# Fitting a minibinder to an MGMT family protein

A surface that mixes oily side chains with lysines and arginines poses a double problem: a binder must cover the nonpolar parts without stranding charges away from water. Our target, an MGMT family protein from Gemmatimonas sp., has such a site, and the binder is an 88-residue miniprotein.

Target sequence: MSTRPAHPSTRSTRARSAVAKRDGAPAPHVKTLTDAKGSSYPPGRMLIASPLAVQDELASVPEGRVITAPQLRARLARRFGADYTCPITTGIFLRIVAEAALEEARAGEVPVWRVVSENGALLDKLPGGPERQAARLQAEGVAVVRRRSRWFVDDMEHVAMTG

Starting binder: SKEFTDDEKEYLDHMLAVAFSKEDPKIYNELKSLLKEEKFDEFAEELKKVMNDEKFKEVKKTAKEEVPDEIAEEVIEGFEKVLKKVFN

Backbone model:
Amino acid sequence: MSTRPAHPSTRSTRARSAVAKRDGAPAPHVKTLTDAKGSSYPPGRMLIASPLAVQDELASVPEGRVITAPQLRARLARRFGADYTCPITTGIFLRIVAEAALEEARAGEVPVWRVVSENGALLDKLPGGPERQAARLQAEGVAVVRRRSRWFVDDMEHVAMTG
Amino acid sequence: SKEFTDDEKEYLDHMLAVAFSKEDPKIYNELKSLLKEEKFDEFAEELKKVMNDEKFKEVKKTAKEEVPDEIAEEVIEGFEKVLKKVFN
Repeated sequence: MSTRPAHPSTRSTRARSAVAKRDGAPAPHVKTLTDAKGSSYPPGRMLIASPLAVQDELASVPEGRVITAPQLRARLARRFGADYTCPITTGIFLRIVAEAALEEARAGEVPVWRVVSENGALLDKLPGGPERQAARLQAEGVAVVRRRSRWFVDDMEHVAMTG
Repeated sequence: SKEFTDDEKEYLDHMLAVAFSKEDPKIYNELKSLLKEEKFDEFAEELKKVMNDEKFKEVKKTAKEEVPDEIAEEVIEGFEKVLKKVFN
């Protein structure tokens, strides 16, 4: 039991699992941005969330409804006392949540498929792509349509979360 | 013809702000308008004219300062991938 059998470089070159990334991420924290940083975001208190915080927020989206990425970020910001939430990191955390659920065989329990873009477009980054997301939304009674090469929720006013 | 996902547009928005918003506001406004209007081919052609290694190095540096260390490499790869798509 005292020695590892696998070659260290082989083990070290494998990516951490999405479950490990989800569980090992730092807790959400707020950064204060000023004009002196040259930031792409307005001055203010910006939330850096976490995969677990994103996952927890998704639990509030019931079957038959969808949440837009901006709504998700706004809810996270309110929960953690920030002015807004970083879009780039939140997008990465959402993908990590989706991949972790798949690794645990819990893809049907963590409703990442209920997240859509601001205009209702389905997301390319989820496991199985937008076609699989469309199928899951359709199974919940959410109408989706294909326009050119993109998928969209058909009636955002009816199904989108409030607030 | 080029297409960018909403996530890729978030990377591009950040890149434009860091590279141009304070130093070259006219360029910034032109590029932001093209991106917002989803004129992606025109956007890519104009960005190619003004983006360089020095500006992109600053984009990567700023991203490392803003995001957790644990995902910084992935964020940097995201910027690299979207810029490669612009130049493709």

Nothing here is measured in a laboratory; every structure and outcome comes from a computed prediction. Each trial alters the best design so far, which is replaced only when a variant improves on it. Substituted residues always belong to the binder, and the residues they touch belong to the target.

## Binder loops and helix 4

In which direction does Lys22→Leu/Glu38→Gln/Glu65→Gly/Glu66→Ile push predicted binding? Lys22 hydrogen-bonds to the backbone of target Asp35, and Glu65 uses its own backbone to bond to Lys31. Glu38 grazes Arg150, and Glu66 lightly brushes the region around Tyr41.

Sharply downward. No reliable binding arrangement emerges. A lost hydrogen bond or a glycine loosening helix 4 could contribute, but the substitutions cannot be judged separately.

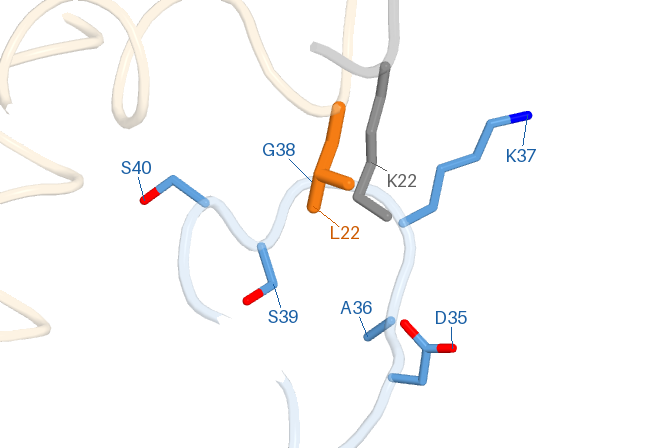
Lys22→Leu near target Asp35 and Lys37, with the old side chain gray, the new one orange and target residues blue. In every panel, a dashed line is a polar contact in that particular model; some don't hold up in repeat predictions, and the text doesn't count them.

Should Glu66→Ala be considered a predicted downgrade from the best design so far? This helix 4 glutamate only skims target Lys31, Ser39, Tyr41 and Ile48.

Yes, a downgrade. Alanine makes similarly faint contact, while elsewhere the salt bridge from binder Asp7 to target Lys125 disappears and some packing shifts. The glutamate may help position the binder, though its own contacts do not explain the drop.

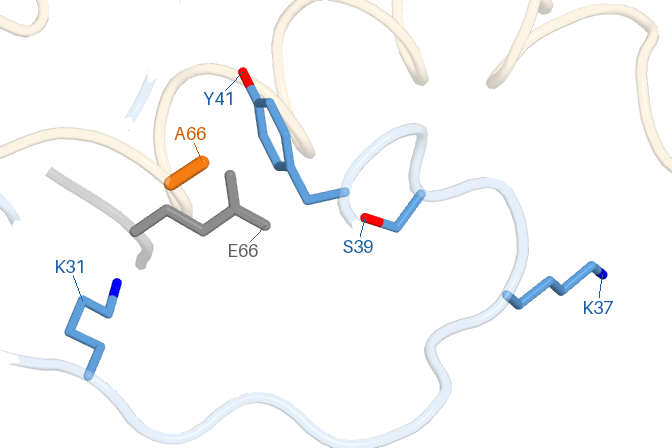
Glu66→Ala beside target Lys31, Ser39 and Tyr41.

## Helix 1 and its partners

If I introduce Asp7→Trp/Tyr11→Ser/His14→Leu/Glu74→Tyr, does predicted binding go down? In helix 1, Asp7 pairs with target Lys125, Tyr11 rests on Ile88, and His14 hydrogen-bonds to Ser40 while touching Tyr41 and Ile88. In helix 5, Glu74 lies against Ile92 and pairs with Arg95.

Yes, it drops steeply, and the binder sits differently. Trp7 and Ser11 find no lasting partner, Leu14 meets Lys37 and Tyr41, and Tyr74 moves onto Ile88. Removing polar anchors and an aromatic ring together probably leaves too little to hold the original orientation.

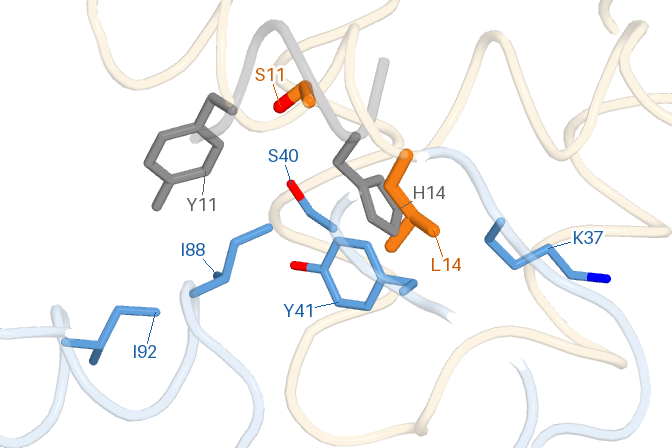
His14→Leu and Tyr11→Ser with target Lys37, Ser40, Tyr41 and Ile88.

Which way does Asp6→Ser/Asp7→Lys/Val67→Leu/Glu74→Arg move predicted binding? Asp6 hydrogen-bonds to target Ser117, Val67 sits against Thr89, and Asp7 and Glu74 form their salt bridges.

Far downward, with no dependable placement of the binder. Putting positive charges where acids faced Lys125 and Arg95 is a plausible cause, although the other substitutions may share the blame.

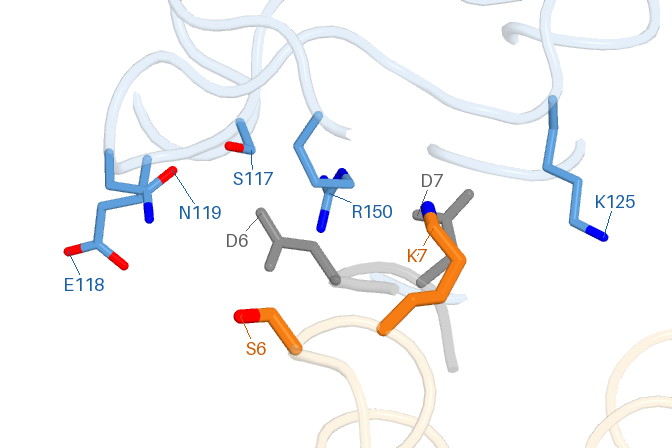
Asp6→Ser and Asp7→Lys near target Ser117, Glu118 and Lys125.

Is Asp6→Pro/Tyr11→Gly/Ala17→Val/Glu74→Leu expected to be a downgrade? The original residues contact target Ser117, Ile88, Ser40 and the Ile92–Arg95 pair, respectively.

Yes, a severe one, and the modelled complex is uncertain. Glycine removes a ring and tends to destabilize helices, while proline and leucine cannot reproduce the acids' polar bonds. Any of these could matter.

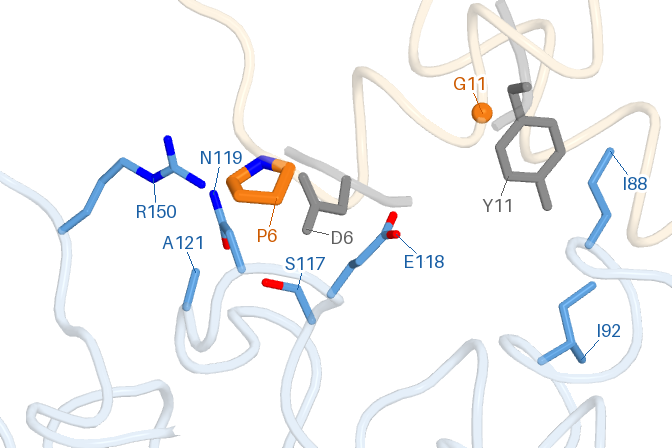
Asp6→Pro and Tyr11→Gly, overlaid on the earlier pose, near target Ser117 and Ile88.

If I make only Tyr11→Asp, replacing the ring that lies on target Ile88, does predicted binding fall?

Yes, heavily, and the binder has no convincing position. This trial isolates residue 11: a short, charged side chain is probably a poor cover for an oily isoleucine.

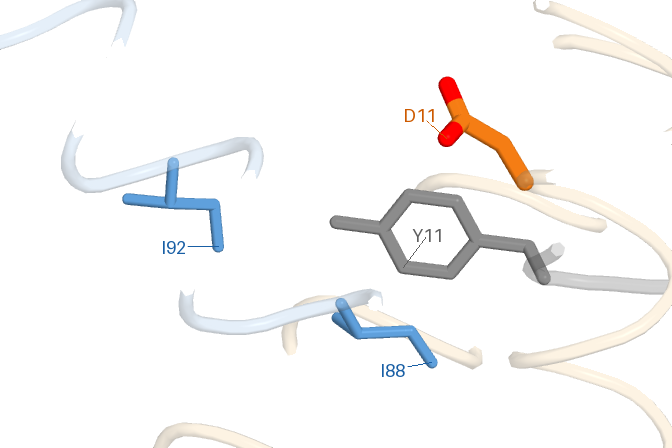
Tyr11→Asp, overlaid on the earlier pose, beside target Ile88 and Ile92.

In which direction does Glu10→His push predicted binding? This helix 1 glutamate leans on target Pro87.

Upward, and the variant becomes the best design so far. Histidine keeps the Pro87 contact. Binder Asp6 gains a hydrogen bond to the backbone of target Glu118, while binder His14 leaves Ile88. A compact, polar ring may fit against proline better than a flexible acid does.

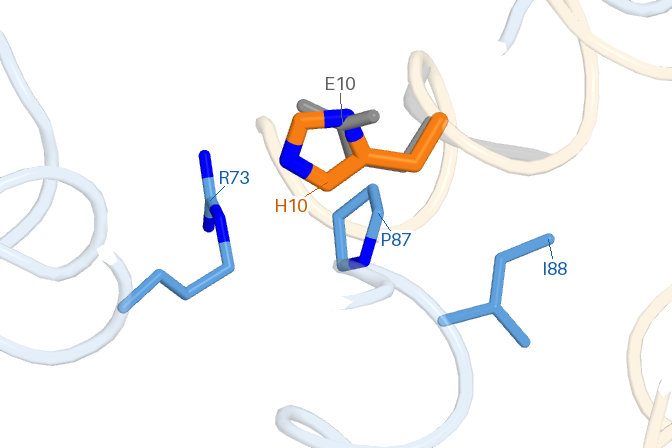
Glu10→His beside target Arg73, Pro87 and Ile88.

Should His10→Phe, which puts a different ring where histidine meets target Pro87, count as a predicted downgrade?

Yes, a large one. Phenylalanine reaches Tyr41 and Ile88 as well as Pro87, but binder Asp7 loses its bridge to Lys125 and binder Lys22 leaves Lys37. The bulkier, nonpolar ring may nudge helix 1 out of place, so touching more residues need not help.

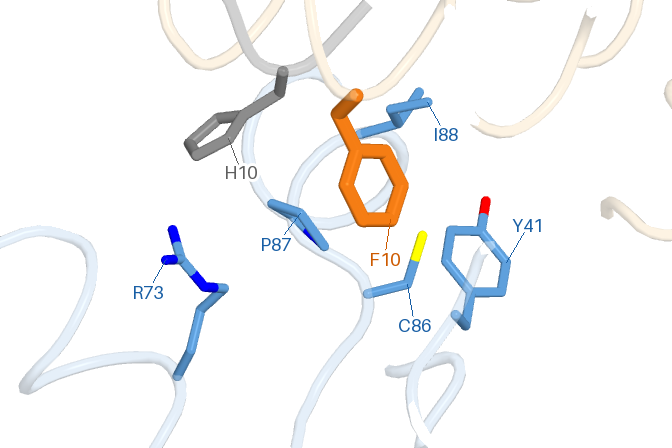
His10→Phe among target Tyr41, Pro87 and Ile88.

## Across helices 1, 4 and 5

If I introduce Glu74→Lys, does predicted binding go down? The glutamate still lies against target Ile92 and pairs with Arg95.

Yes, it plunges, leaving no trustworthy pose. With nothing else changed, the likely cause is that attraction to Arg95 has become repulsion.

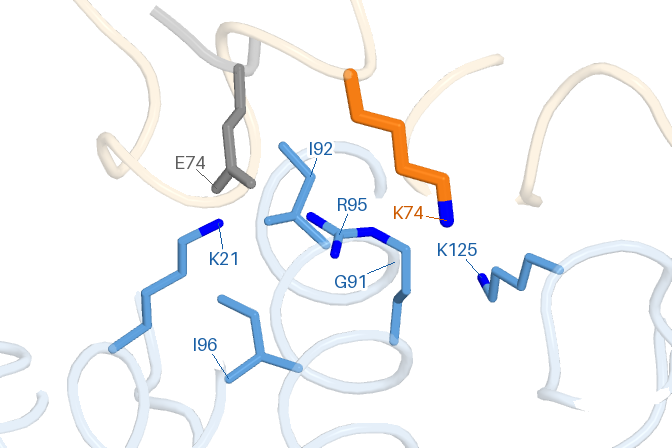
Glu74→Lys, overlaid on the earlier pose, near target Lys21, Ile92 and Arg95.

Where does Tyr11→Leu/Glu66→Tyr/Glu70→Pro/Glu74→Gln take predicted binding? Tyr11 covers target Ile88, the backbone of Glu66 now bonds to Lys31, Glu70 touches Pro26, and Glu74 contacts Ile92 and Arg95.

Downward. Leu11 retains Ile88. Tyr66 spreads over Lys31, Leu33, Tyr41 and Met46 and hydrogen-bonds to Ser39, while Pro70 touches Arg16 and Pro26. Gln74 keeps Ile92 but cannot form a salt bridge, and binder Asp7 loses its bridge too. The added packing may not repay the lost charge pairs, though no substitution is tested alone.

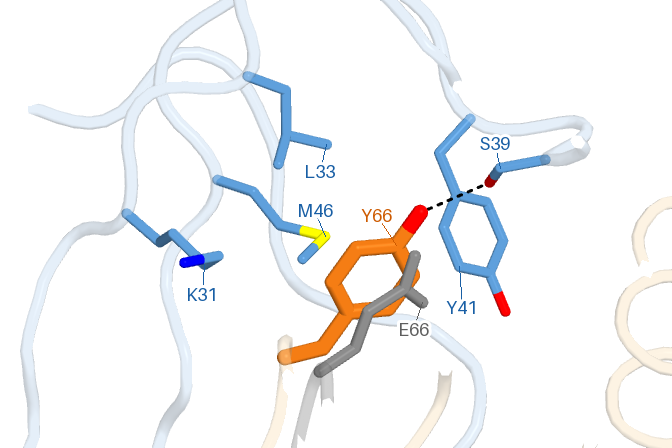
Glu66→Tyr with target Lys31, Leu33, Ser39, Tyr41 and Met46.

Is Val67→Gln a downgrade in the prediction? The valine sits in the loop after helix 4, against target Thr89.

Yes, a major one, with no well-defined complex. A longer, polar side chain probably fits badly in a space suited to a small nonpolar group.

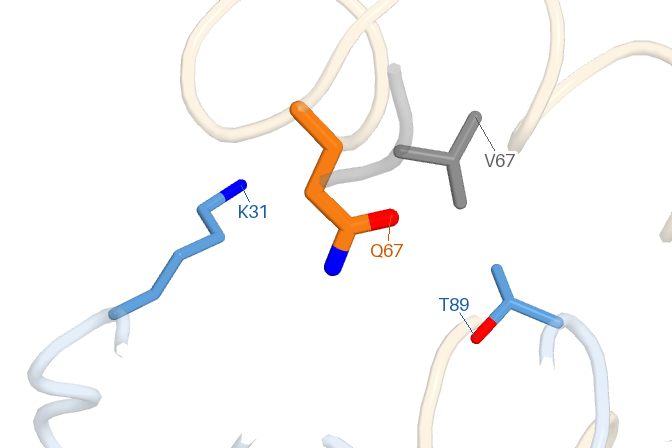
Val67→Gln, overlaid on the earlier pose, near target Lys31 and Thr89.

If I introduce Asp6→Thr, is binding predicted to weaken? At the start of helix 1, the aspartate hydrogen-bonds to target Ser117 and the backbone of Glu118.

Yes, it drops. Threonine makes no persistent contact with the target. Its hydroxyl apparently cannot replace the reach and geometry of the carboxylate.

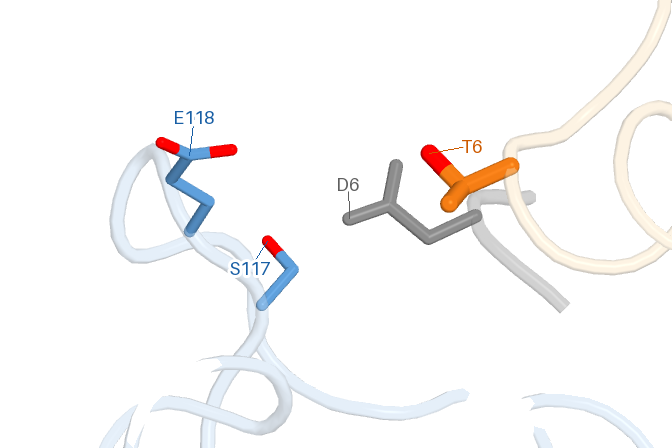
Asp6→Thr beside target Ser117 and Glu118.

In which direction does Glu58→Pro push predicted binding? Glu58 lies in helix 4 and has no regular partner on the target.

Steeply downward, and the binder's placement becomes unreliable. Contacts offer no explanation, but proline could break the helix that leads into the binding loop.

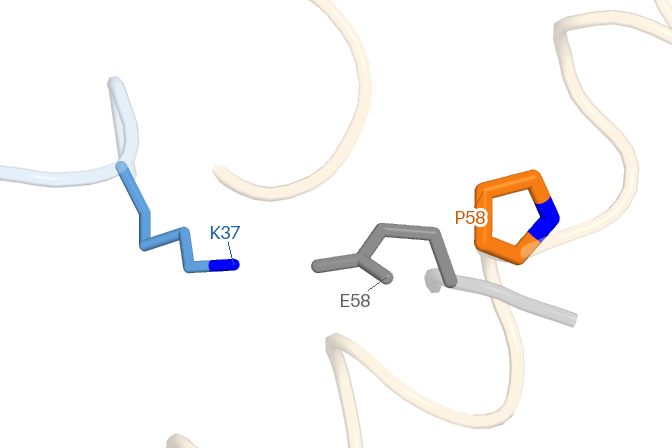
Glu58→Pro, overlaid on the earlier pose, with target Lys37.

Should Glu58→Asp, which keeps the charge at this same noncontacting position, be considered a predicted downgrade?

Yes, a large one, again without a credible pose. Aspartate also favors helices less than glutamate does, so a weakened helix 4 would fit both results. That remains a guess.

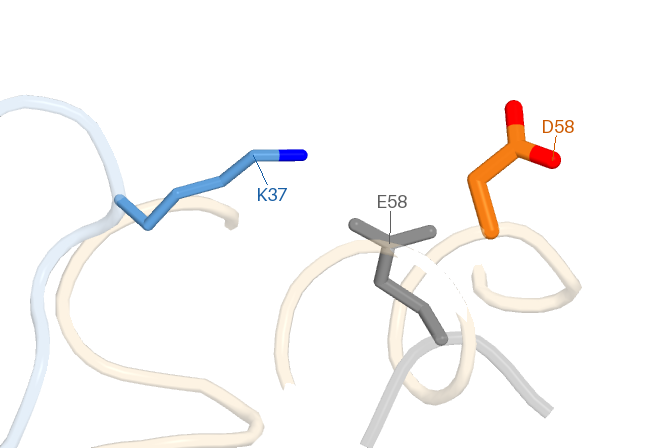
Glu58→Asp, overlaid on the earlier pose, with target Lys37.

## Helix 5 and the loop before it

If I introduce Glu74→Asp, shortening the acid that meets target Ile92 and Arg95, does predicted binding go down?

No, it goes up, and Asp74 is carried forward. It keeps both partners and adds a salt bridge to Lys21, while binder His14 regains Ile88. The shorter side chain seems to place its charge well between the basic residues.

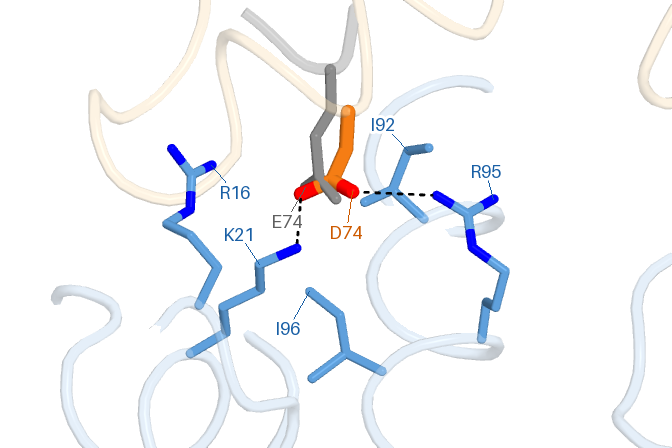
Glu74→Asp with target Lys21, Ile92 and Arg95.

Which way does Ala17→Gly/Asn29→Glu/Glu70→Phe/Gly78→Asp move predicted binding? Ala17 touches target Ser39 and Ser40, and Glu70 now touches Ala25. Asn29 in helix 2 and Gly78 in helix 5 have no stable target contacts.

Upward, and all four substitutions join the best design so far. Phe70 nestles among Lys21, Ala25, Pro26, Pro51 and Phe93. Asp78 pairs with Arg95 and Lys125, while binder Asp74 gives up Arg95. Gly17 only grazes the target, and Glu29 has no steady partner. Filling a largely nonpolar hollow and adding charge pairs are both plausible reasons, but neither is isolated.

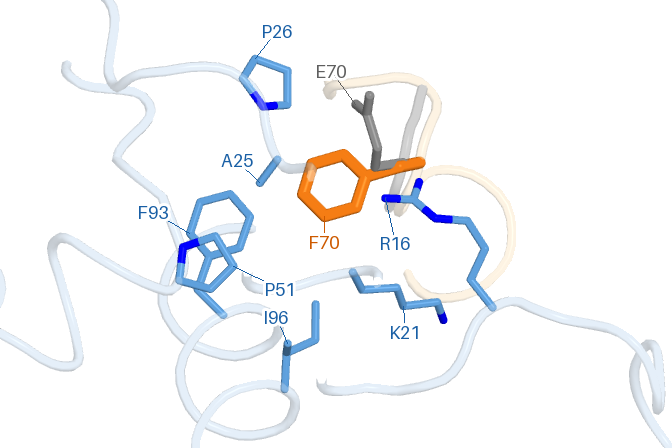
Glu70→Phe among target Lys21, Ala25, Pro26, Pro51 and Phe93.

Is Phe70→Trp expected to be a downgrade? It enlarges the ring surrounded by target Lys21, Ala25, Pro26, Pro51 and Phe93.

Yes, a downgrade. Tryptophan keeps most of those neighbors but trades Lys21 for Ile96, and binder Ile71 loses Ile92. The larger ring may crowd the loop and lift the adjacent residue.

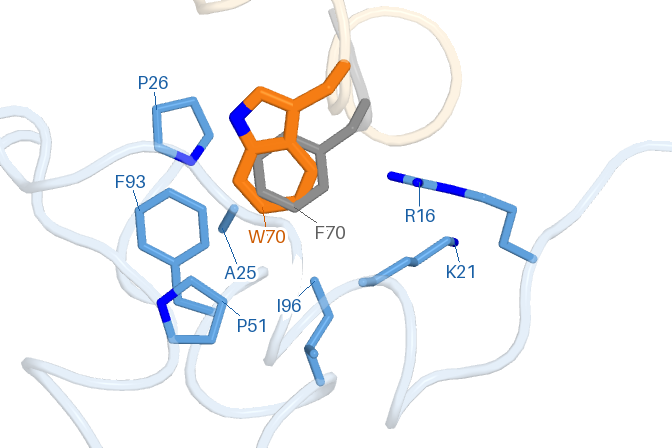
Phe70→Trp with target Lys21, Pro26, Pro51, Phe93 and Ile96.

If I introduce Thr5→Gln/Asp13→Thr/Ile71→Leu/Glu73→Ala, does predicted binding decline? Thr5 skims target Asp124 and Arg150, Asp13 skims Ser40, Ile71 lies against Thr89, Ile92 and Phe93, and Glu73 has no lasting partner.

Yes, it falls. Gln5 settles against Asp124, while positions 13 and 73 change little in their contacts. Leu71 misses Ile92, and binder Phe70 loses Lys21, Pro51 and Phe93. Leucine's different branching may disturb the loop, although the other substitutions could contribute.

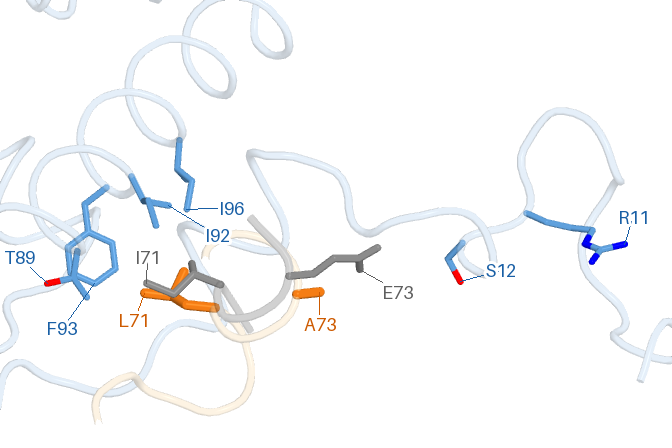
Ile71→Leu and Glu73→Ala near target Thr89, Ile92 and Phe93.

## The whole interface

The overall best design carries Glu10→His/Ala17→Gly/Asn29→Glu/Glu70→Phe/Glu74→Asp/Gly78→Asp. It is predicted to bind far better than the starting design, with a confidently modelled interface.

Final binder: SKEFTDDEKHYLDHMLGVAFSKEDPKIYEELKSLLKEEKFDEFAEELKKVMNDEKFKEVKKTAKEEVPDFIAEDVIEDFEKVLKKVFN

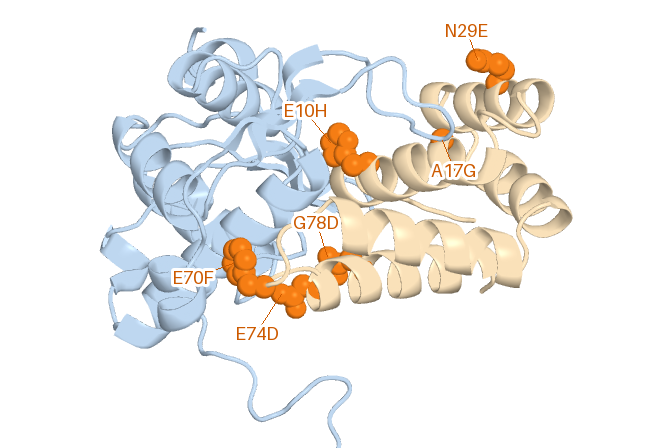
The final complex, with the target pale blue, the binder pale orange and side chains that differ from the start as orange spheres.

The predictions favor a closely fitted nonpolar center. Binder Tyr11, Val75 and Phe79 cover target Ile88, Val67 meets Thr89, and Ile71 spans Thr89, Ile92 and Phe93. Size matters beside this center: histidine is preferred at binder position 10, against target Pro87, and phenylalanine beats tryptophan at position 70, between target Pro26, Pro51 and Phe93.

Around the rim, the predictions favor acids. Binder Asp7, Asp74 and Asp78 answer target Lys125, Lys21 and Arg95, while binder Asp6 hydrogen-bonds to the backbone of target Glu118. Binder His14 adds a bond to target Ser40, though its contribution is never isolated.

They disfavor a positive charge at binder position 74, an acid at 11, a long polar side chain at 67, threonine at 6 and bulkier rings at 10 or 70. They also favor keeping the helix 4 glutamates at 58 and 66, even though those side chains have little or no contact with the target.